Mutants of a minibinder against a TIR domain protein

The target is CD-NTase-associated protein 12/Pycsar effector protein TIR domain-containing protein.

Target sequence: MSGQQFHGNSFGQGSTNNFGGNQSAGNTDTTQTFGDNSPVHAAPPAPSAPPAQPYADGWRRPAAPVPGDAERARSVFVVHGRDDQVRREMYELLRRLDLRPKEWEDLVRATGQASPFLGDVVAGAPAQAQAALVLLTPDDVVTLHPELRGHNEPDHETRPVCQPRPNVLIELGMVLMAYPERTLIVEVGGVRPIADIAGRNVIRFDGSDTALGKVVERLKLAGCTVNDTGSDWRQTYPFRHLSAYHRRP

Starting binder sequence: NIEEELSEAIMRFFRAVMKYLRVAKETGDPKSPEAMKEYKKVMKAFKEAERVWKEYEKEEARRAKRRRGS

Folding the sequences together gives this model.
Amino acid sequence: MSGQQFHGNSFGQGSTNNFGGNQSAGNTDTTQTFGDNSPVHAAPPAPSAPPAQPYADGWRRPAAPVPGDAERARSVFVVHGRDDQVRREMYELLRRLDLRPKEWEDLVRATGQASPFLGDVVAGAPAQAQAALVLLTPDDVVTLHPELRGHNEPDHETRPVCQPRPNVLIELGMVLMAYPERTLIVEVGGVRPIADIAGRNVIRFDGSDTALGKVVERLKLAGCTVNDTGSDWRQTYPFRHLSAYHRRP
Amino acid sequence: NIEEELSEAIMRFFRAVMKYLRVAKETGDPKSPEAMKEYKKVMKAFKEAERVWKEYEKEEARRAKRRRGS
């Protein structure tokens, strides 16, 4: 039952289908300057004291996100490789939309294990961020050696191609487990196709106004509280000359 | 060939993830017996991909030393 993906969420009973994960993770917000980056450890969620007494039967208030839910709804985990230019410009885009990008790798390290247990990462992520954004950039040049090729391989499997760093591809799988319906996959530049995700709606990002609009639309569909008023986020100049567009084997 | 082994391990992991997600959706329960069978395959494929990634990093470090030592 998945028709409810458009809403900000509280941690109500059964409100997530992510294995009913335990909420041992804290709310963490990484800022640009010196990051007040707390590990997944957090302050207790709500005060233990009873809330202020509600008014009598005739009292109604508009529904509002609970504290913490509003901050989570603005938070987006980002998976990226070694292309710092793409990372910086995408982070700035998210900030212009009044969102808070968070490093996915910080969540992975905060589990404190030499070999993090996938279940702990997958269960903990939704408490800290509404959605995930995966940046696929042409970081590595790969090919199969001609002597090692199998029959019937497509041409792109037999020529030099660029692809994301291998750790980015592993983290994409982890993110898909944590956010099966709330993962944005953004390709910047020419990267090797990943056949098993071909049925997912990959954004081929060229920095155009149309591509920016697709990112914003998908963030809204993932349930993020996007501020798209005004036109500051529509500027294409930051994305005009990314080196990723021209990286070749 | 460590590059080919890594690519195959990553693709096995993706296929396992995609199958798990499909089964979880079809049964309406990510903890159904059918979904949990696939989840265990995801965990196995993840550990293998991580193992192969570490081997790939070691080989890349060795190759970098040989290039500098030339």

All structures and binding changes here come from computational prediction, not measurement.

If E50M goes into the starting binder, our first reference, is the complex more or less stable?

Result: More stable, by prediction. In the binder's second helix, E50 only grazes target S115 and P116, while methionine lightly touches target P116 and I170. An uncharged side chain may be a better neighbour for that nonpolar isoleucine, though such faint contacts explain little. This mutant becomes the reference.

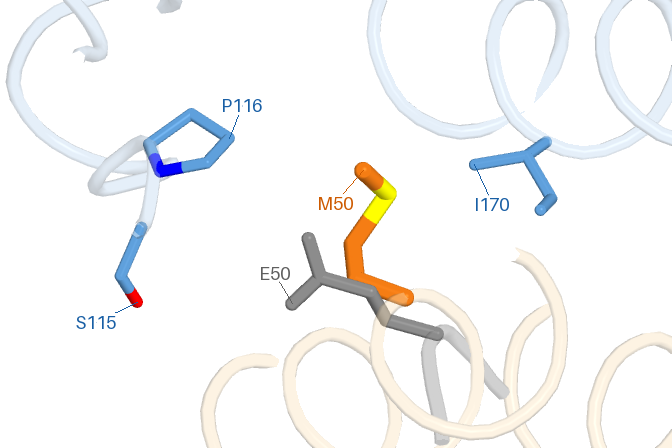
E50M is shown with target S115, P116 and I170, the old side chain in gray, the new in orange and target residues in blue. The close-ups each come from a single predicted structure, whose polar contacts are dashed; the text follows the consensus of the predictions, so the two can differ.

Is it true, as my colleague thinks, that the mutant with E8I and F46D binds more poorly than the reference?

Result: Yes, predicted binding is far weaker. Binder position 8 lies against target H145 either way. In the second helix, F46 rests on target L118, I170 and M174, whereas aspartate keeps only L118. The binder shifts, and its L21 and P30 leave target P180 and W59. A charge in a hydrophobic patch is the likely problem, although the mutations are not tested apart. Neither is kept.

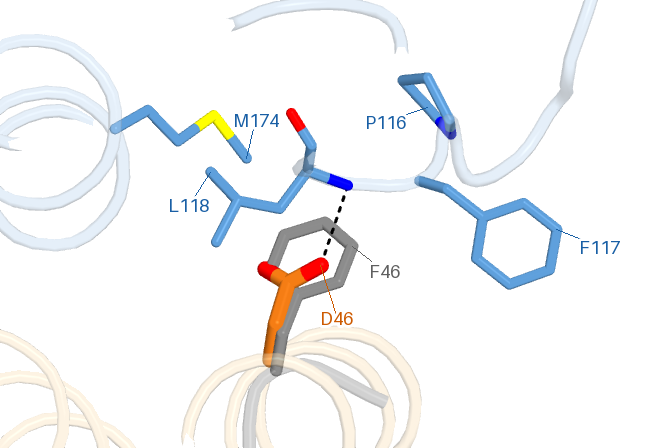
F46D is shown with target P116, F117, L118 and M174, the old binder laid onto the new pose.

If you try A49E, what do you anticipate for binding?

Result: Essentially no predicted change. This second-helix alanine hardly reaches target I170, and the longer glutamate settles against it. Meanwhile binder F13, P30 and M43 lose touch with target I170, W59 and F117, respectively, so gain and losses may cancel. The reference stays.

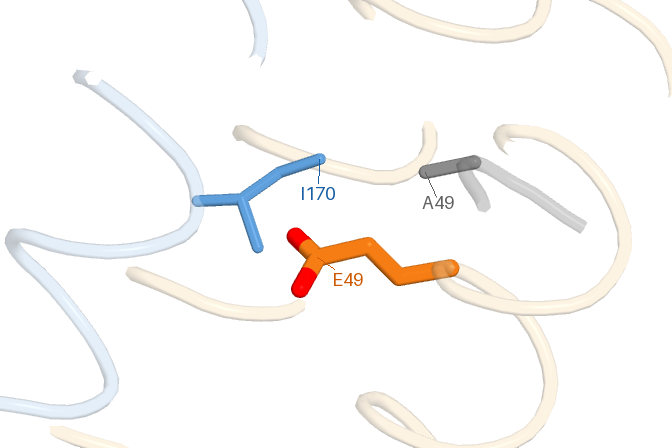
A49E is shown beside target I170.

With V17L and R51K in the binder, does the complex gain or lose stability?

Result: It is computed to be far less stable. In the first helix, V17 touches target M177, and leucine also reaches G173 and L176. Binder position 51 has no lasting contact either way. The pose moves, separating binder L21 and P30 from target P180 and W59. Perhaps leucine is too bulky for a close fit, though R51K cannot be excluded as a cause. Both are dropped.

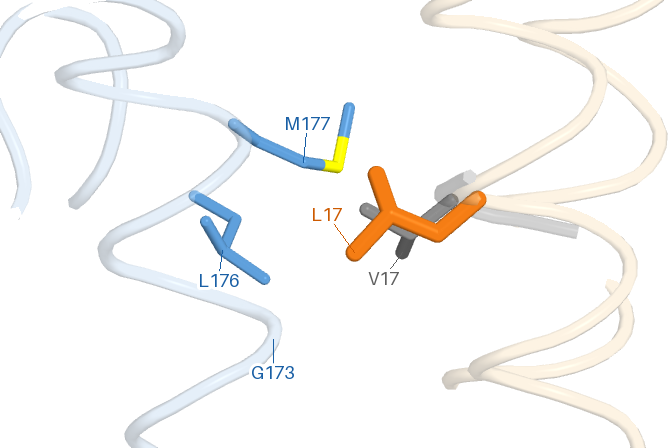
V17L appears with target G173, L176 and M177, the old binder overlaid on the new pose.

My colleague expects S7W with F46M to weaken binding. Do you agree?

Result: No, predicted binding is stronger. In the first helix, S7 merely brushes target H145, but tryptophan lies against target Q163, L169 and R192. Binder M46 keeps target L118 and M174 while giving up I170. As the pose adjusts, binder E4, M11 and R15 meet target L148, I194 and D196, respectively. The broad indole ring plausibly covers surface that serine cannot reach, but this pair alone cannot assign credit. Both mutations enter the reference.

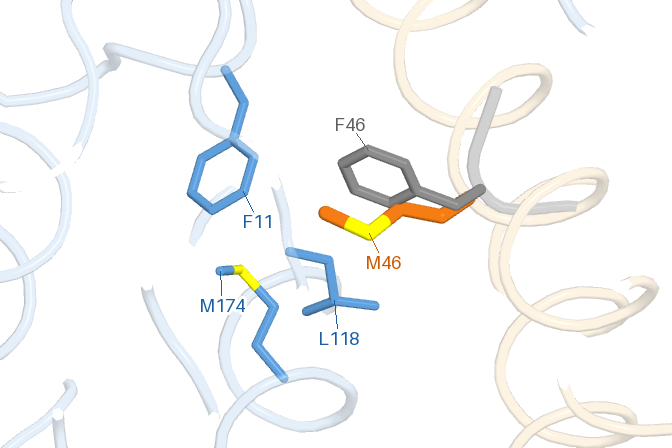
F46M appears with target F11, L118 and M174, the old binder overlaid on the new pose.

What would you expect from E4L together with Y39W?

Result: Much the same modelled binding. In the first helix, leucine loses the contact E4 makes with target L148. In the second, Y39 touches target P50 and M177, while tryptophan touches L118, G119 and M177. The changes may offset each other, or both may matter little. Neither is carried forward.

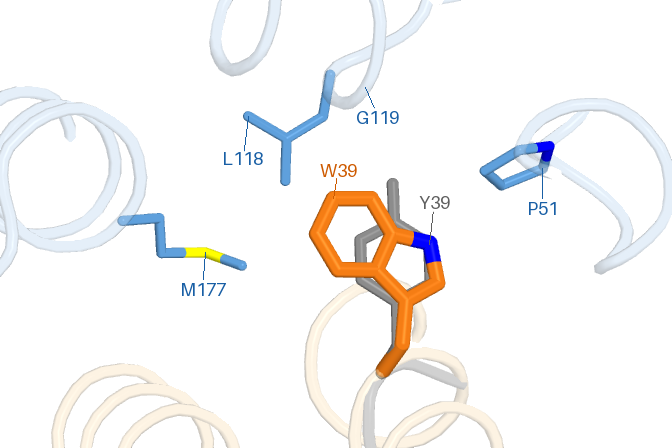
Y39W is shown with target P51, L118, G119 and M177, the old binder laid onto the new pose.

If F13T and W53M go in, is the complex more or less stable?

Result: About equally stable in the prediction. Threonine gives up the first-helix contacts of F13 with target I170 and G173. In the second helix, methionine meets target P166, N167 and I170 just as W53 does. Binder M46 now reaches target G173, which may partly make up for the missing phenylalanine. The reference is unchanged.

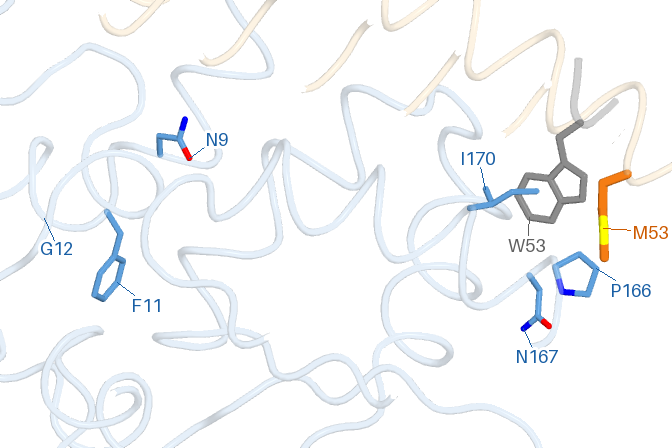
W53M is shown among target N9, F11, G12, P166, N167 and I170.

Does the mutant with M11W and D29Y bind more poorly, as my colleague suspects?

Result: Yes, it is predicted to. In the first helix, M11 rests on target I194, while tryptophan finds no steady partner. Nor does binder loop position 29, before or after. Binder R15 loses its salt bridge to target D196, and binder E4 and M43 leave target L148 and L118, although binder A49 and M50 gain target I170 and L118. A rigid ring at position 11 may fit less well than flexible methionine, but that mutation is not tested alone. Both are set aside.

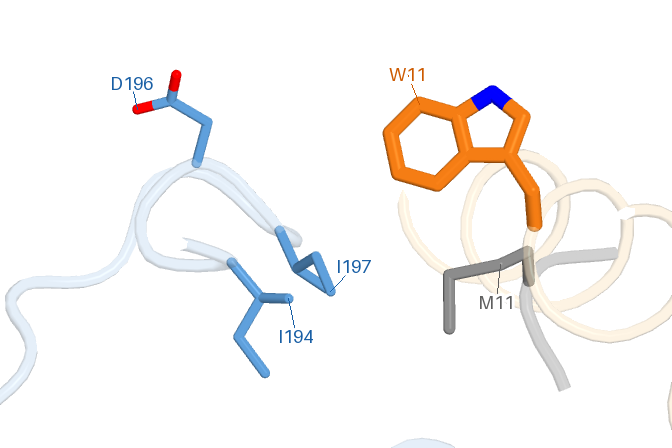
M11W is shown with target I194, D196 and I197.

What outcome do you anticipate from M43L with E57N?

Result: Essentially no change in computed binding. Both sit in the second helix. Leucine leans on target L118 as methionine does, suggesting that either nonpolar side chain serves, and binder position 57 stays clear of the target. Binder W7 also reaches target I194, without evident benefit. We keep the reference.

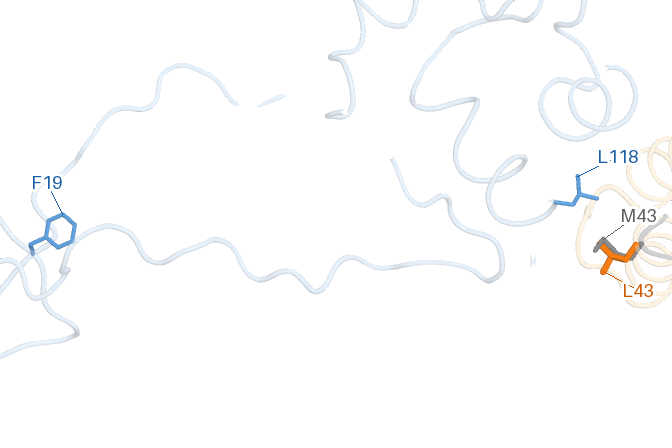
M43L is shown with target F19 and L118.

Would P30A and K31N make the complex more stable or less?

Result: Predicted stability is about equal. These binder loop positions have no persistent target contact in either form. Elsewhere, binder W7 gains target I194 and binder Y39 forms a hydrogen bond to the backbone of target G119, while binder E4 and M43 lose target L148 and L118. Neither mutation is retained.

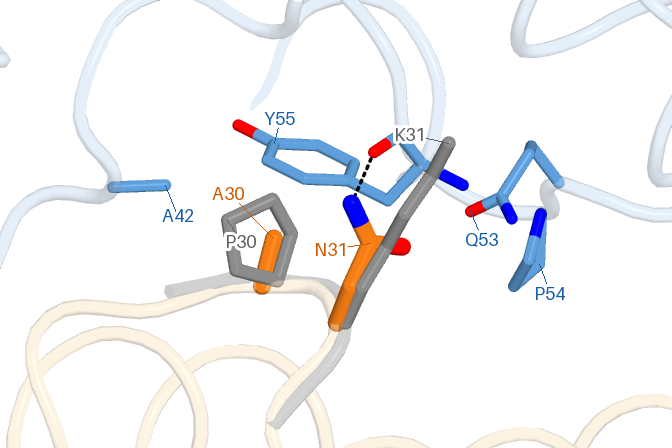
P30A and K31N appear with target A42, Q53, P54 and Y55, the old binder overlaid on the new pose.

My colleague thinks K31V alone weakens binding. What is your opinion?

Result: No, modelled binding is comparable. Neither lysine nor valine holds on to the target from this loop, which probably explains why the charge is dispensable. Binder W7 picks up target I194 as binder I10 leaves target P166. The reference stands.

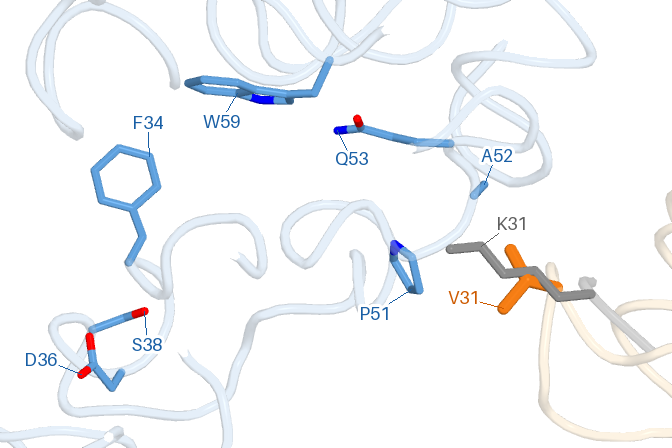
K31V is shown with target F34, D36, S38, P51, A52, Q53 and W59.

If you try L6W with K54N, what happens to binding?

Result: A predicted decline. First-helix position 6 touches target P166 as either residue, and second-helix position 54 makes no regular contact. In the shifted pose, binder E4 loses target L148, binder M18 and A49 gain target L176 and I170, and binder Y56 hydrogen-bonds to target D140. These contacts do not explain the decline. Both mutations are dropped.

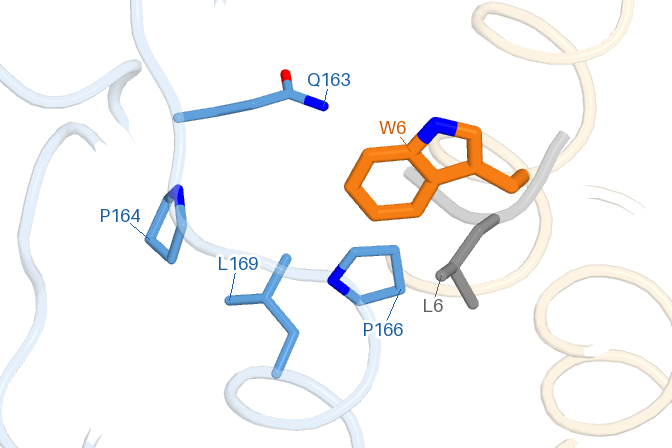
L6W is shown with target Q163, P164, P166 and L169.

Suppose K31V is combined with M46F, restoring the original phenylalanine. Is the complex more or less stable?

Result: About equally stable, as computed. The loop valine remains free of the target, binder F46 adds target I170 to L118 and M174, and binder W7 reaches target I194. Since K31V alone is neutral, phenylalanine and methionine seem interchangeable here, pointing to S7W as the source of the earlier paired gain. The reference keeps K31 and M46.

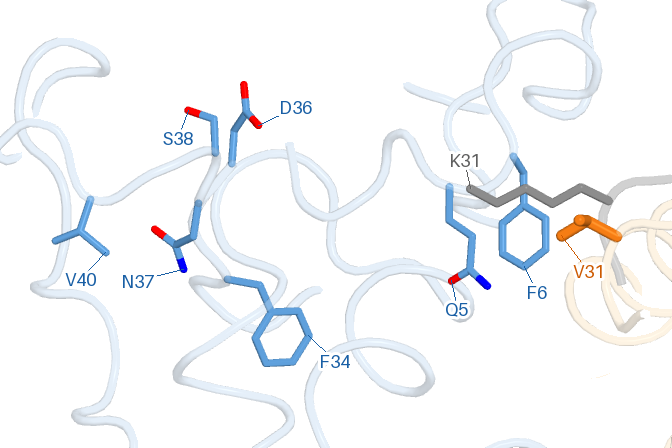
K31V is shown with target Q5, F6, F34, D36, N37, S38 and V40.

Is my colleague justified in expecting poorer binding from K31N with M36Q?

Result: No, predicted binding is similar. Neither the loop position nor second-helix position 36 engages the target steadily, before or after, so polar replacements presumably cost little. Binder W7 meets target I194 and binder Y39 hydrogen-bonds to the backbone of target G119, to no clear advantage. The reference remains.

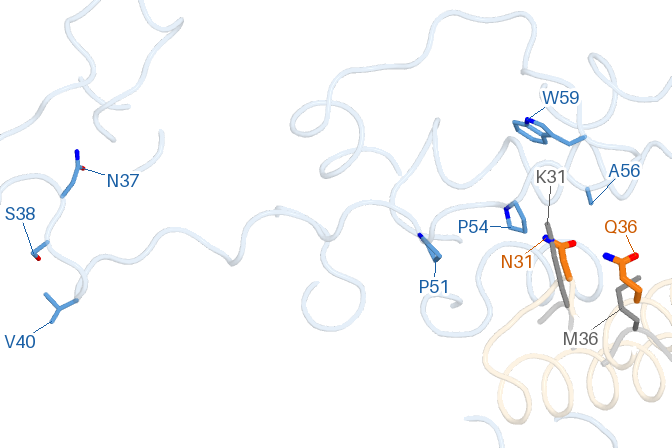
K31N and M36Q are shown with target N37, S38, V40, P51, P54, A56 and W59.

What do you anticipate from D29L?

Result: Essentially no change is predicted. Neither aspartate nor leucine finds a lasting target partner from this loop, so the added hydrophobic surface apparently has nothing to cover. Binder W7 gains target I194, and binder I10 loses target P166. The mutation is not kept.

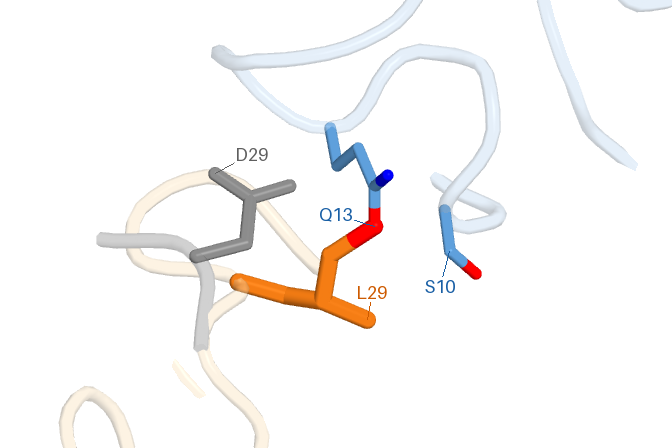
D29L appears with target S10 and Q13, the old binder laid onto the new pose.

With K31I and W53M, does the stability of the complex rise or fall?

Result: It stays about level in the model. Unlike lysine, the loop isoleucine touches target P54, as binder M36 and Y39 now do, and binder W7 reaches target I194. Binder M53 again preserves contact with target P166, N167 and I170, suggesting that this patch does not require tryptophan. The reference holds.

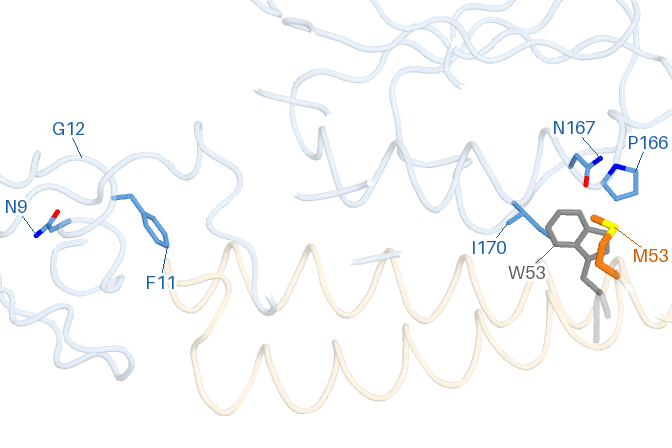
W53M is drawn with target N9, F11, G12, P166, N167 and I170.

My colleague believes the mutant with F14L and W53Y binds more poorly than the reference. Is that so?

Result: No, it is predicted to bind more strongly. In the first helix, F14 contacts target L169, L172, G173 and I194, while leucine keeps only L172. In the second, tyrosine retains target P166 and I170 but not N167. Binder V17 gains target G173, and binder E4 loses target L148. Smaller side chains may let the helices seat more snugly, though neither mutation can be credited alone. Both are kept.

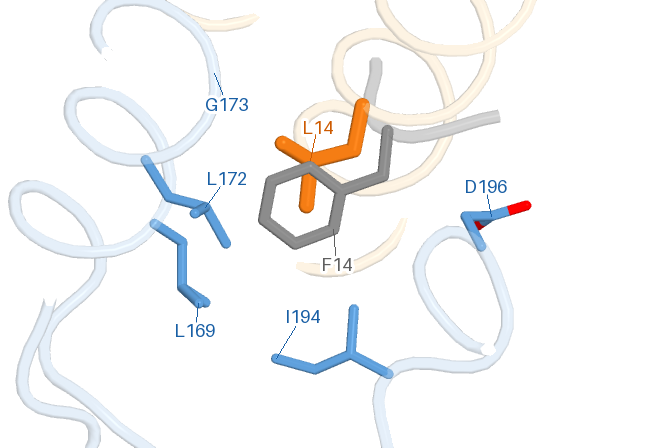
F14L is shown with target L169, L172, G173, I194 and D196.

This mutant is the best of the series, carrying S7W, F14L, F46M, E50M and W53Y. Its predicted binding is far better than that of the starting binder, and its interface is modelled with confidence.

Final sequence: NIEEELWEAIMRFLRAVMKYLRVAKETGDPKSPEAMKEYKKVMKAMKEAMRVYKEYEKEEARRAKRRRGS

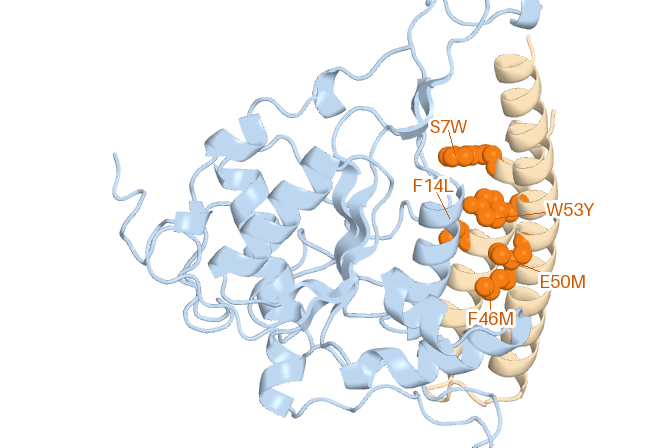
The whole final complex has the target in pale blue and the binder in pale orange, with side chains that differ from the start as orange spheres.

So what does this target want? The predictions favor a largely hydrophobic face spread across both binder helices. On the first, they favor tryptophan at position 7 against target Q163, L169, R192 and I194, flexible methionine at 11 against target I194, and compact valine at 17 against target G173 and M177. Binder L6 and I10 cover target P166, and binder L21 meets target L176 and P180. Binder E4, R15 and K25 form modelled salt bridges with target R192, D196 and E181, respectively, though their individual worth is untested.

On the second helix, the predictions favor methionine or leucine at 43 against target L118, methionine or phenylalanine at 46 against target L118 and M174, and methionine over glutamate at 50 near target I170. Tyrosine at 53, against target P166 and I170, is favored in combination with leucine at 14, against target L172.

The predictions argue most strongly against aspartate at binder position 46 and leucine at 17, and also against tryptophan at 6 or 11, with the caution that each is seen only beside another mutation. Changes at binder loop positions 29 to 31 bring no predicted gain. Across this interface, how well a side chain fits appears to matter more than how much of the target it touches.